User: Which surface of the target, a nucleotidyltransferase domain-containing protein from Bacillales, does this 94-residue minibinder cover?

Target: MFVLAEETKTSLIATIVQTVDPAFIILFGSFAKERNRPESDLDLAYFSEKALSSYERFELAGELAIITGREVDLVDLKKADTIFTMQIFSQGEPIYVKNQEVWTQQKMRAYSMYATLNEQRKPVLDAIKKRGSVFGHE

Starting binder: PSLLEQLRAVADELLDDLEARLAASAGDPQESRDRISRATYDLSEFIEVVKKYKGPEALKQALLRRFQSLAAKFSGNPFVADRFRELADLVKAN

Structure prediction before any mutation:
Amino acid sequence: MFVLAEETKTSLIATIVQTVDPAFIILFGSFAKERNRPESDLDLAYFSEKALSSYERFELAGELAIITGREVDLVDLKKADTIFTMQIFSQGEPIYVKNQEVWTQQKMRAYSMYATLNEQRKPVLDAIKKRGSVFGHE
Amino acid sequence: PSLLEQLRAVADELLDDLEARLAASAGDPQESRDRISRATYDLSEFIEVVKKYKGPEALKQALLRRFQSLAAKFSGNPFVADRFRELADLVKAN
């Protein structure tokens, strides 16, 4: 059983809150699925109005790695693409929610944007399926 | 579950939170106006997605009933009630 200790989770959250004051934090990847191993990276995403540079985010991830004893992959949801954002919301576990209204609004936006993208891809996906069906005749 | 079923669940989560917060802000009409206005944007986008998927009619009817119920519940704030009626009308539009 490789679940984060409550004290470690509390310290990790407090560190992110002190740095970027996020509306919410999502734990995703293998830890969210409780299928992690001792060496598994910790995957975290946050949503904040306070922007960090890539370097500042790398430094924050380093602080979190000291706290947790493992590599931390830290995602700024304002910079993530549509597909990745939807995966984080659909497969992740919210471990901190300061602003429930922002949480529900951002989650709704993520799913709506993904649904729009999925409809735009449909003609391409249908064309690929038709080509595969033609090959199947041979 | 289908993408539309997942979208329905997320919309329900937003509407449940919105309803609770509008009830809590009943004594502050400006906060209630700001809150519903922000939510209307995301809900309007969601309704357009539902229409583009060329309707599971059951989902449209569930949304229509929910918006009409919320308009009735918040009839003491005409601005809020009108926004829910507008969302209901958007669901009904072709």

Advisor: It covers a helical surface running roughly from Q100 to K122. Binder helix 1 lies along the target's W103, T104, K107, M108 and Y111, while helix 2 meets its E101, M108, R109, S112 and E119. All structures and binding outcomes here are computed, not measured.

User: Taking the best design so far as the parent each time, would L70F/G76S help or hurt the interaction?

Advisor: It is predicted to hurt badly. Neither binder position, 70 in helix 3 or 76 in a loop, holds a lasting contact before or after. Elsewhere, the binder's E13 loses its hydrogen bond to target W103, and its L14 comes away from target T104. The effect may be indirect, but the contacts don't show how.

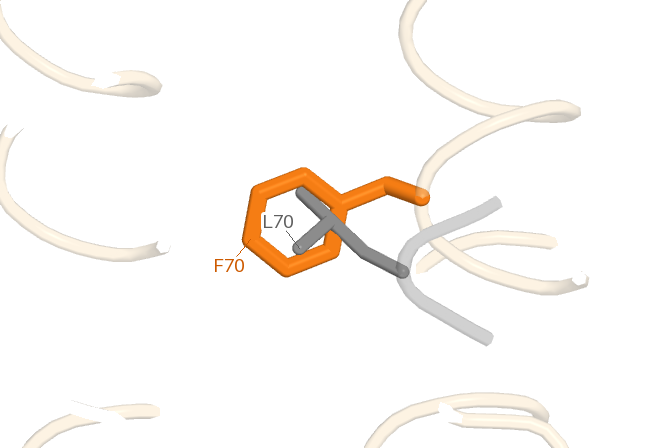
L70F has no target residue near enough to draw; close-ups show old side chains in gray, new ones in orange and target residues in blue. Each close-up shows one of several predicted models, with close polar atoms joined by dashes; a bond that most other predictions lack is treated as absent in the text.

User: Is D42W/K52R likely to harm binding?

Advisor: No, it is predicted to be neutral, so the parent stays. In helix 2, W42 keeps aspartate's contact with target R109 and also reaches M108, while R52 rests on target E119 as lysine does. The added contact brings no evident benefit in this pair.

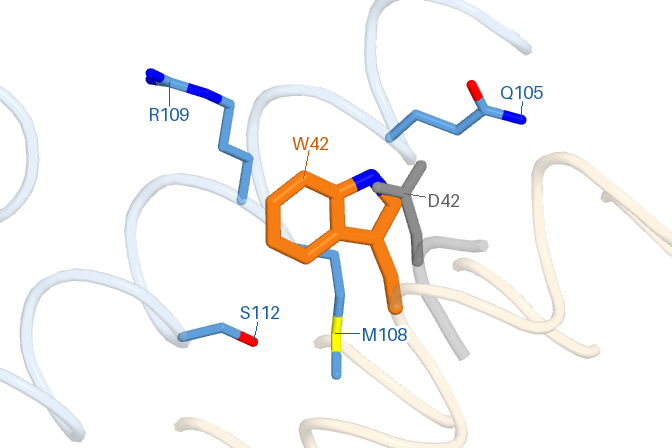
D42W with target Q105, M108, R109 and S112.

User: In which direction, if any, does E13V move binding?

Advisor: Steeply downward, in the prediction. The parent's E13, in helix 1, hydrogen-bonds to the target's W103, lies against T104 and forms a salt bridge with K107. Valine's side chain can make neither polar interaction, which may be why this candidate cannot be placed reliably on the target.

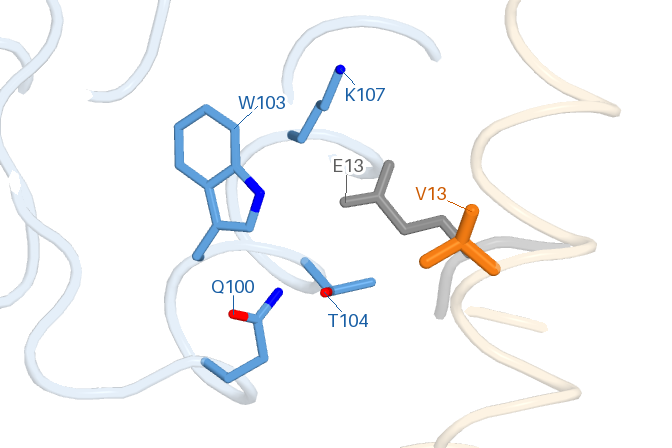
E13V with target Q100, W103, T104 and K107.

User: If R21P were the only difference from the parent, would binding remain the same?

Advisor: No, predicted binding falls sharply. Binder R21 only grazes target Q100 and E101, yet with proline the binding arrangement becomes uncertain. Proline lacks the backbone hydrogen-bond donor a helix uses, so it plausibly disrupts helix 1.

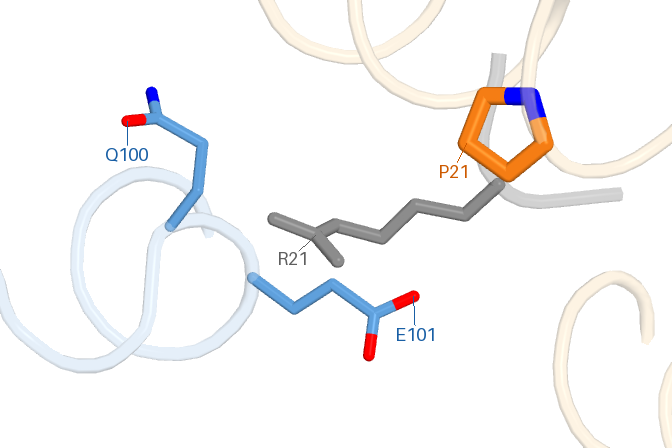
R21P beside target Q100 and E101.

User: Would A11G/D17T help or hurt?

Advisor: It is predicted to help, and this candidate becomes the parent. In helix 1, position 11 just brushes target M108 either way. D17 skims the target's Q100, E101 and T104, whereas T17 settles against Q100 and E101, and binder R35 gains packing against E101 too. Removing a negative charge beside that glutamate may ease repulsion, though neither mutation is tested alone.

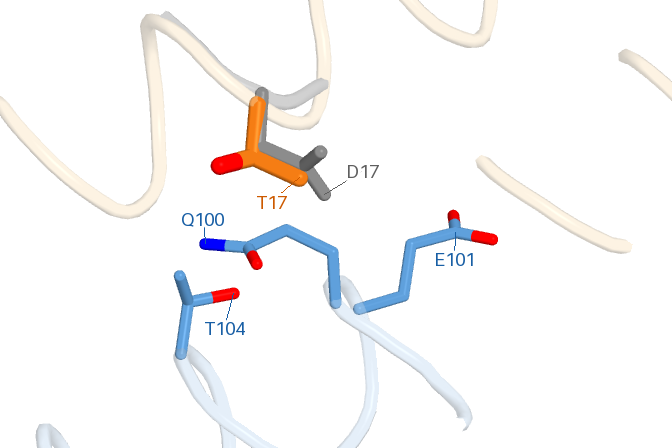
D17T with target Q100, E101 and T104.

User: Is F46V likely to be harmful?

Advisor: Yes, severely so in the prediction. F46, in helix 2, presses against target M108 in the middle of the interface, and the valine candidate has no dependable placement. Valine is probably too short to fill the ring's space, and it is less suited to a helix.

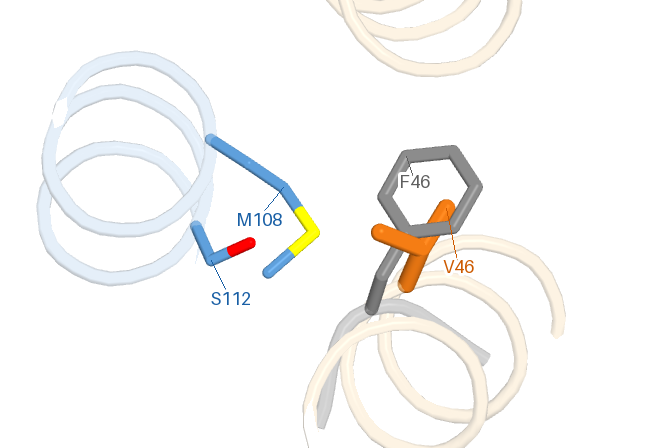
F46V beside target M108 and S112.

User: Which way does binding go with E13H/R21N?

Advisor: Far downward, as modelled. Both sit in helix 1, where the parent's E13 engages target W103, T104 and K107, and its R21 now leans on target E101. The candidate's position is too uncertain to assign new contacts. Losing the salt bridge to K107 could contribute, as could shortening residue 21.

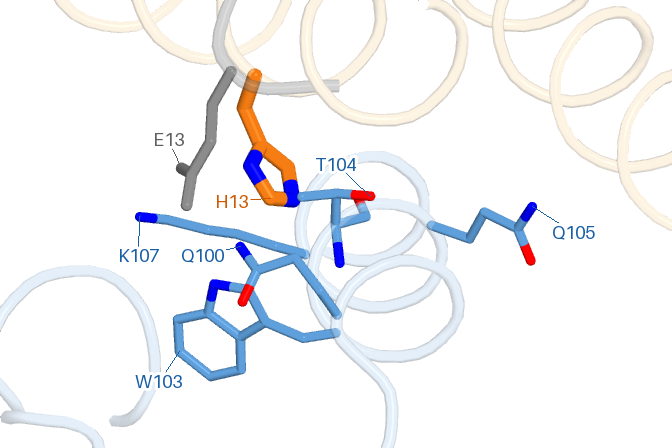
E13H, laid onto the parent's pose, with target Q100, W103, T104, Q105 and K107.

User: With only R21H/V49Q changed, would binding stay the same?

Advisor: No, it is expected to drop greatly. In the parent, R21 contacts target E101, and V49 in helix 2 sits against target S112. No trustworthy arrangement emerges for the candidate. Histidine may lack arginine's reach, or the longer, polar glutamine may fit poorly; their effects can't be separated.

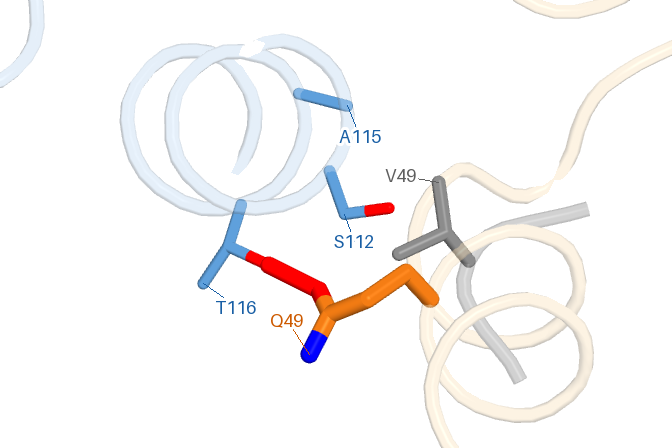
V49Q with target S112, A115 and T116.

User: Would F46L help or hurt the interaction?

Advisor: It is predicted to hurt. Leucine keeps phenylalanine's contact with target M108, but the binder's nearby L43 loses its own. Leucine does less damage than valine, suggesting that hydrophobic bulk matters here and that the ring supports the surrounding packing.

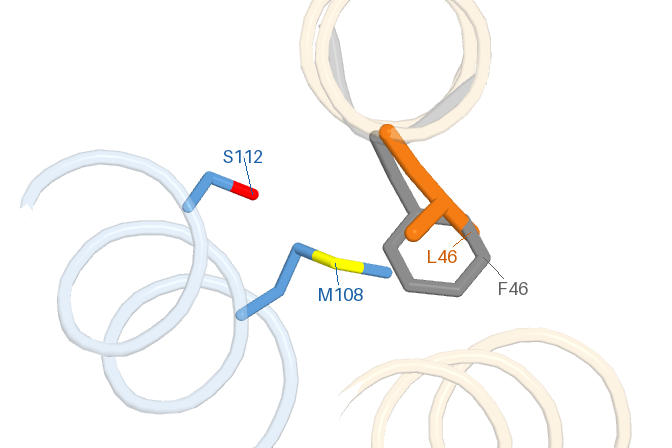
F46L beside target M108 and S112.

User: Is E13Q likely to harm binding?

Advisor: Yes, predicted binding weakens. Q13 only brushes target T104 and K107, without glutamate's salt bridge or its hydrogen bond to W103, and binder L43 comes off target M108. Glutamine is nearly the same size as glutamate, which points to the negative charge as the important feature.

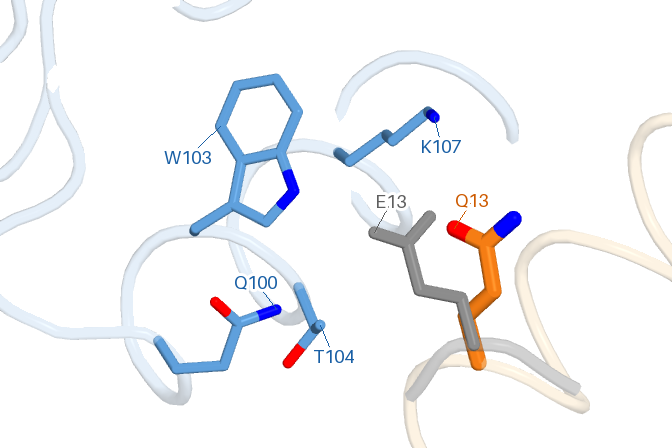
E13Q with target Q100, W103, T104 and K107.

User: What is the direction of any change with Y53M?

Advisor: Upward: predicted binding improves, and the mutation joins the parent. Y53, in the loop after helix 2, touches target A115 and E119, while methionine keeps only E119. A slimmer, flexible side chain may sit more easily at this edge, but the contacts don't explain the gain.

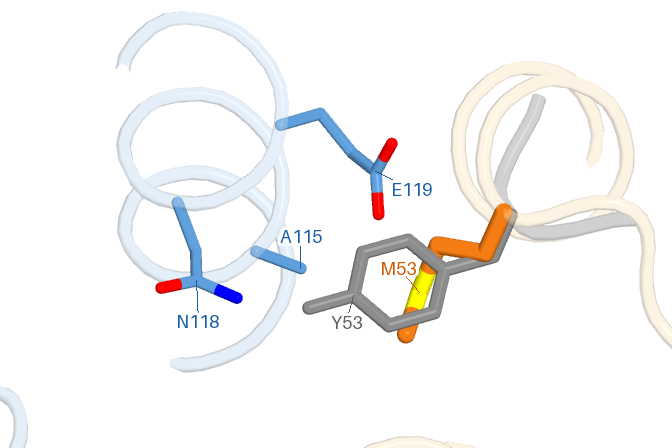
Y53M with target A115, N118 and E119.

User: If V10L/Y41Q were the only difference, would binding hold steady?

Advisor: No, computed binding falls a long way. The parent's V10, in helix 1, nestles among target K107, M108 and Y111, while Y41, in helix 2, hardly reaches target R109. The candidate has no reliable fit. Leucine may crowd a site sized for valine, although Y41Q could share the blame.

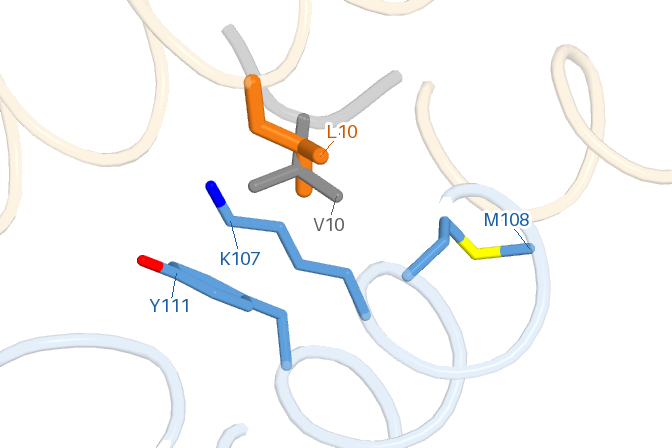
V10L among target K107, M108 and Y111.

User: Would L14Y help or hurt?

Advisor: It is predicted to help, and it is carried forward. Tyrosine in helix 1 touches the same target residues as leucine: T104, Q105 and M108. Binder D42 gains contact with target Q105, while binder M53 leaves target E119. The larger ring, with its polar tip, may better cover this partly polar patch.

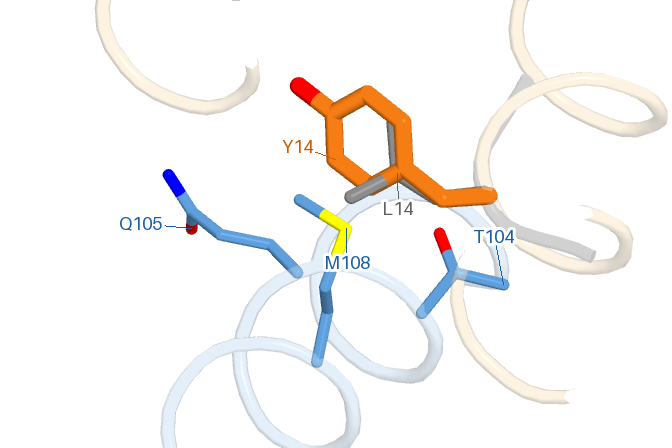
L14Y with target T104, Q105 and M108.

User: Is E13W likely to be harmful?

Advisor: Yes, binding is expected to weaken. Tryptophan lies against target W103, T104 and K107 but gives up glutamate's hydrogen bond and salt bridge. Binder T17 also shifts from target Q100 and E101 to T104. Packing apparently cannot replace the polar interactions.

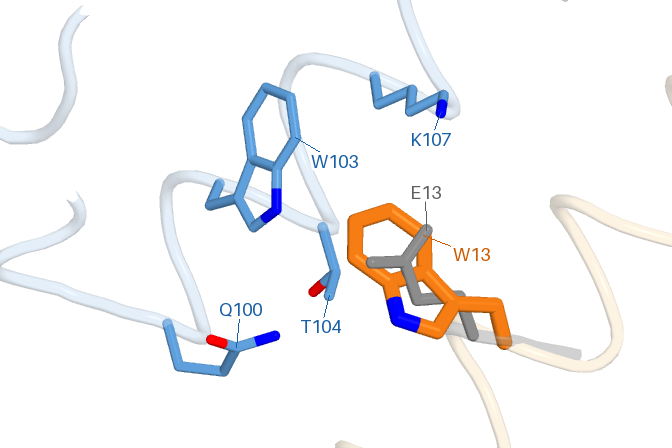
E13W with target Q100, W103, T104 and K107.

User: Does K54W move binding up or down?

Advisor: Neither to speak of, in the prediction, so the parent stays. The binder's loop residue K54 grazes target E119 and K122, and tryptophan rests more fully on K122. Contact this far out on the rim may be worth little.

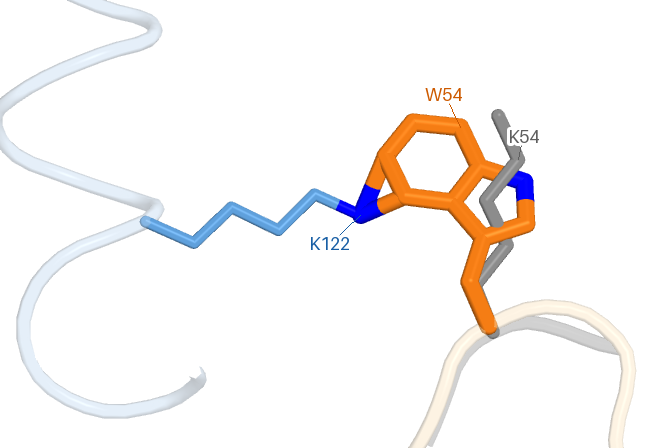
K54W beside target K122.

User: Would binding remain the same with just R35I/F46I?

Advisor: No, modelled binding decreases. In helix 2, I35 loses arginine's packing and salt bridge with target E101, while I46 still meets target M108. Binder D42 leaves target Q105, binder V49 moves from target S112 to A115, and binder M53 regains target E119. The lost charge, the lost ring or both could be responsible.

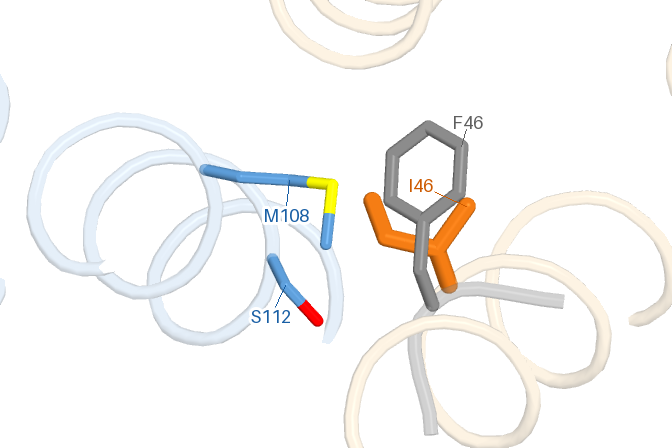
F46I beside target M108 and S112.

User: Would R35K help or hurt?

Advisor: Neither, really, according to the prediction, and R35 stays. Lysine gives up arginine's packing against target E101 but keeps the salt bridge, suggesting that positive charge matters more here than exact shape.

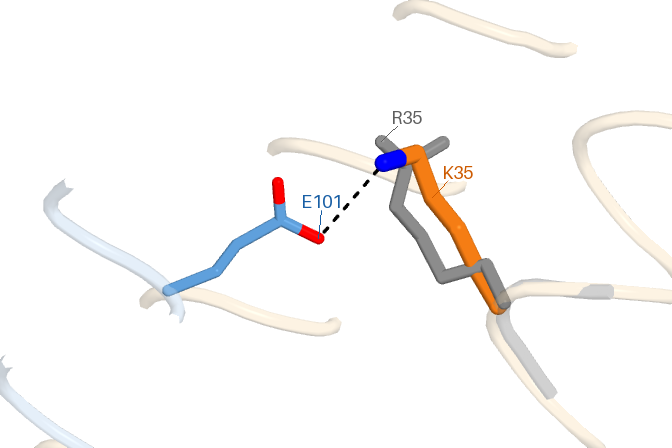
R35K beside target E101.

User: Is K52R alone likely to harm binding?

Advisor: No, it is predicted to be neutral and is not kept. In this parent, K52 at the end of helix 2 scarcely reaches target E119. Arginine instead hydrogen-bonds to target T116, perhaps gaining little over bonding with water.

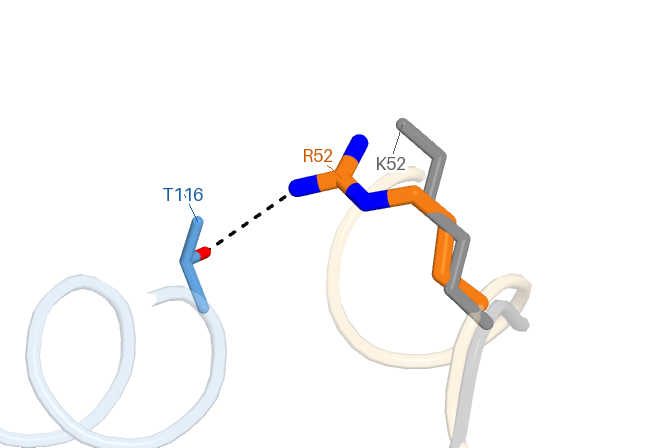
K52R beside target T116.

User: Which design comes out best overall?

Advisor: The one carrying A11G/L14Y/D17T/Y53M. It is predicted to bind far better than the start, with a confidently modelled interface.

Its sequence: PSLLEQLRAVGDEYLDTLEARLAASAGDPQESRDRISRATYDLSEFIEVVKKMKGPEALKQALLRRFQSLAAKFSGNPFVADRFRELADLVKAN

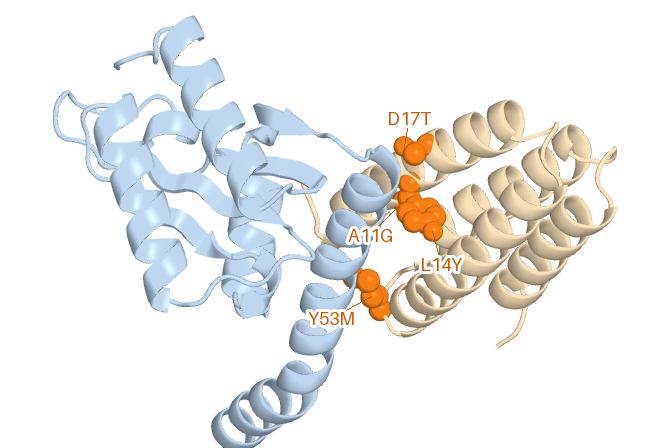
The whole final complex, with the target in pale blue, the binder in pale orange and side chains that differ from the start as orange spheres.

User: What does this target want from a binder?

Advisor: The predictions favor a hydrophobic center with complementary charges around it. Binder V10, Y14, L43 and F46 surround target M108, while binder L3, Q6, L7 and V49 extend the cover over target Y111, S112, Y114 and A115. Tyrosine is preferred to leucine at 14, and phenylalanine to smaller aliphatic residues at 46. Compact valines seem suitable at 10 and 49, though both are changed only in pairs.

Among the polar positions, glutamate at 13, pairing with target K107 and W103, outperforms every replacement tried. Target E101 is well served by a neutral threonine at binder position 17, arginine at 21, and either arginine or lysine at 35. In the final model, binder D42 also hydrogen-bonds to target Q105 and forms a salt bridge with R109, though an earlier candidate tolerates tryptophan there.

The predictions argue against removing the charge at 13, shrinking 46 or putting proline at 21 in helix 1. Extra rim contacts from 52 or 54 offer little, and positions away from the interface are not automatically safe to change, as L70F/G76S shows.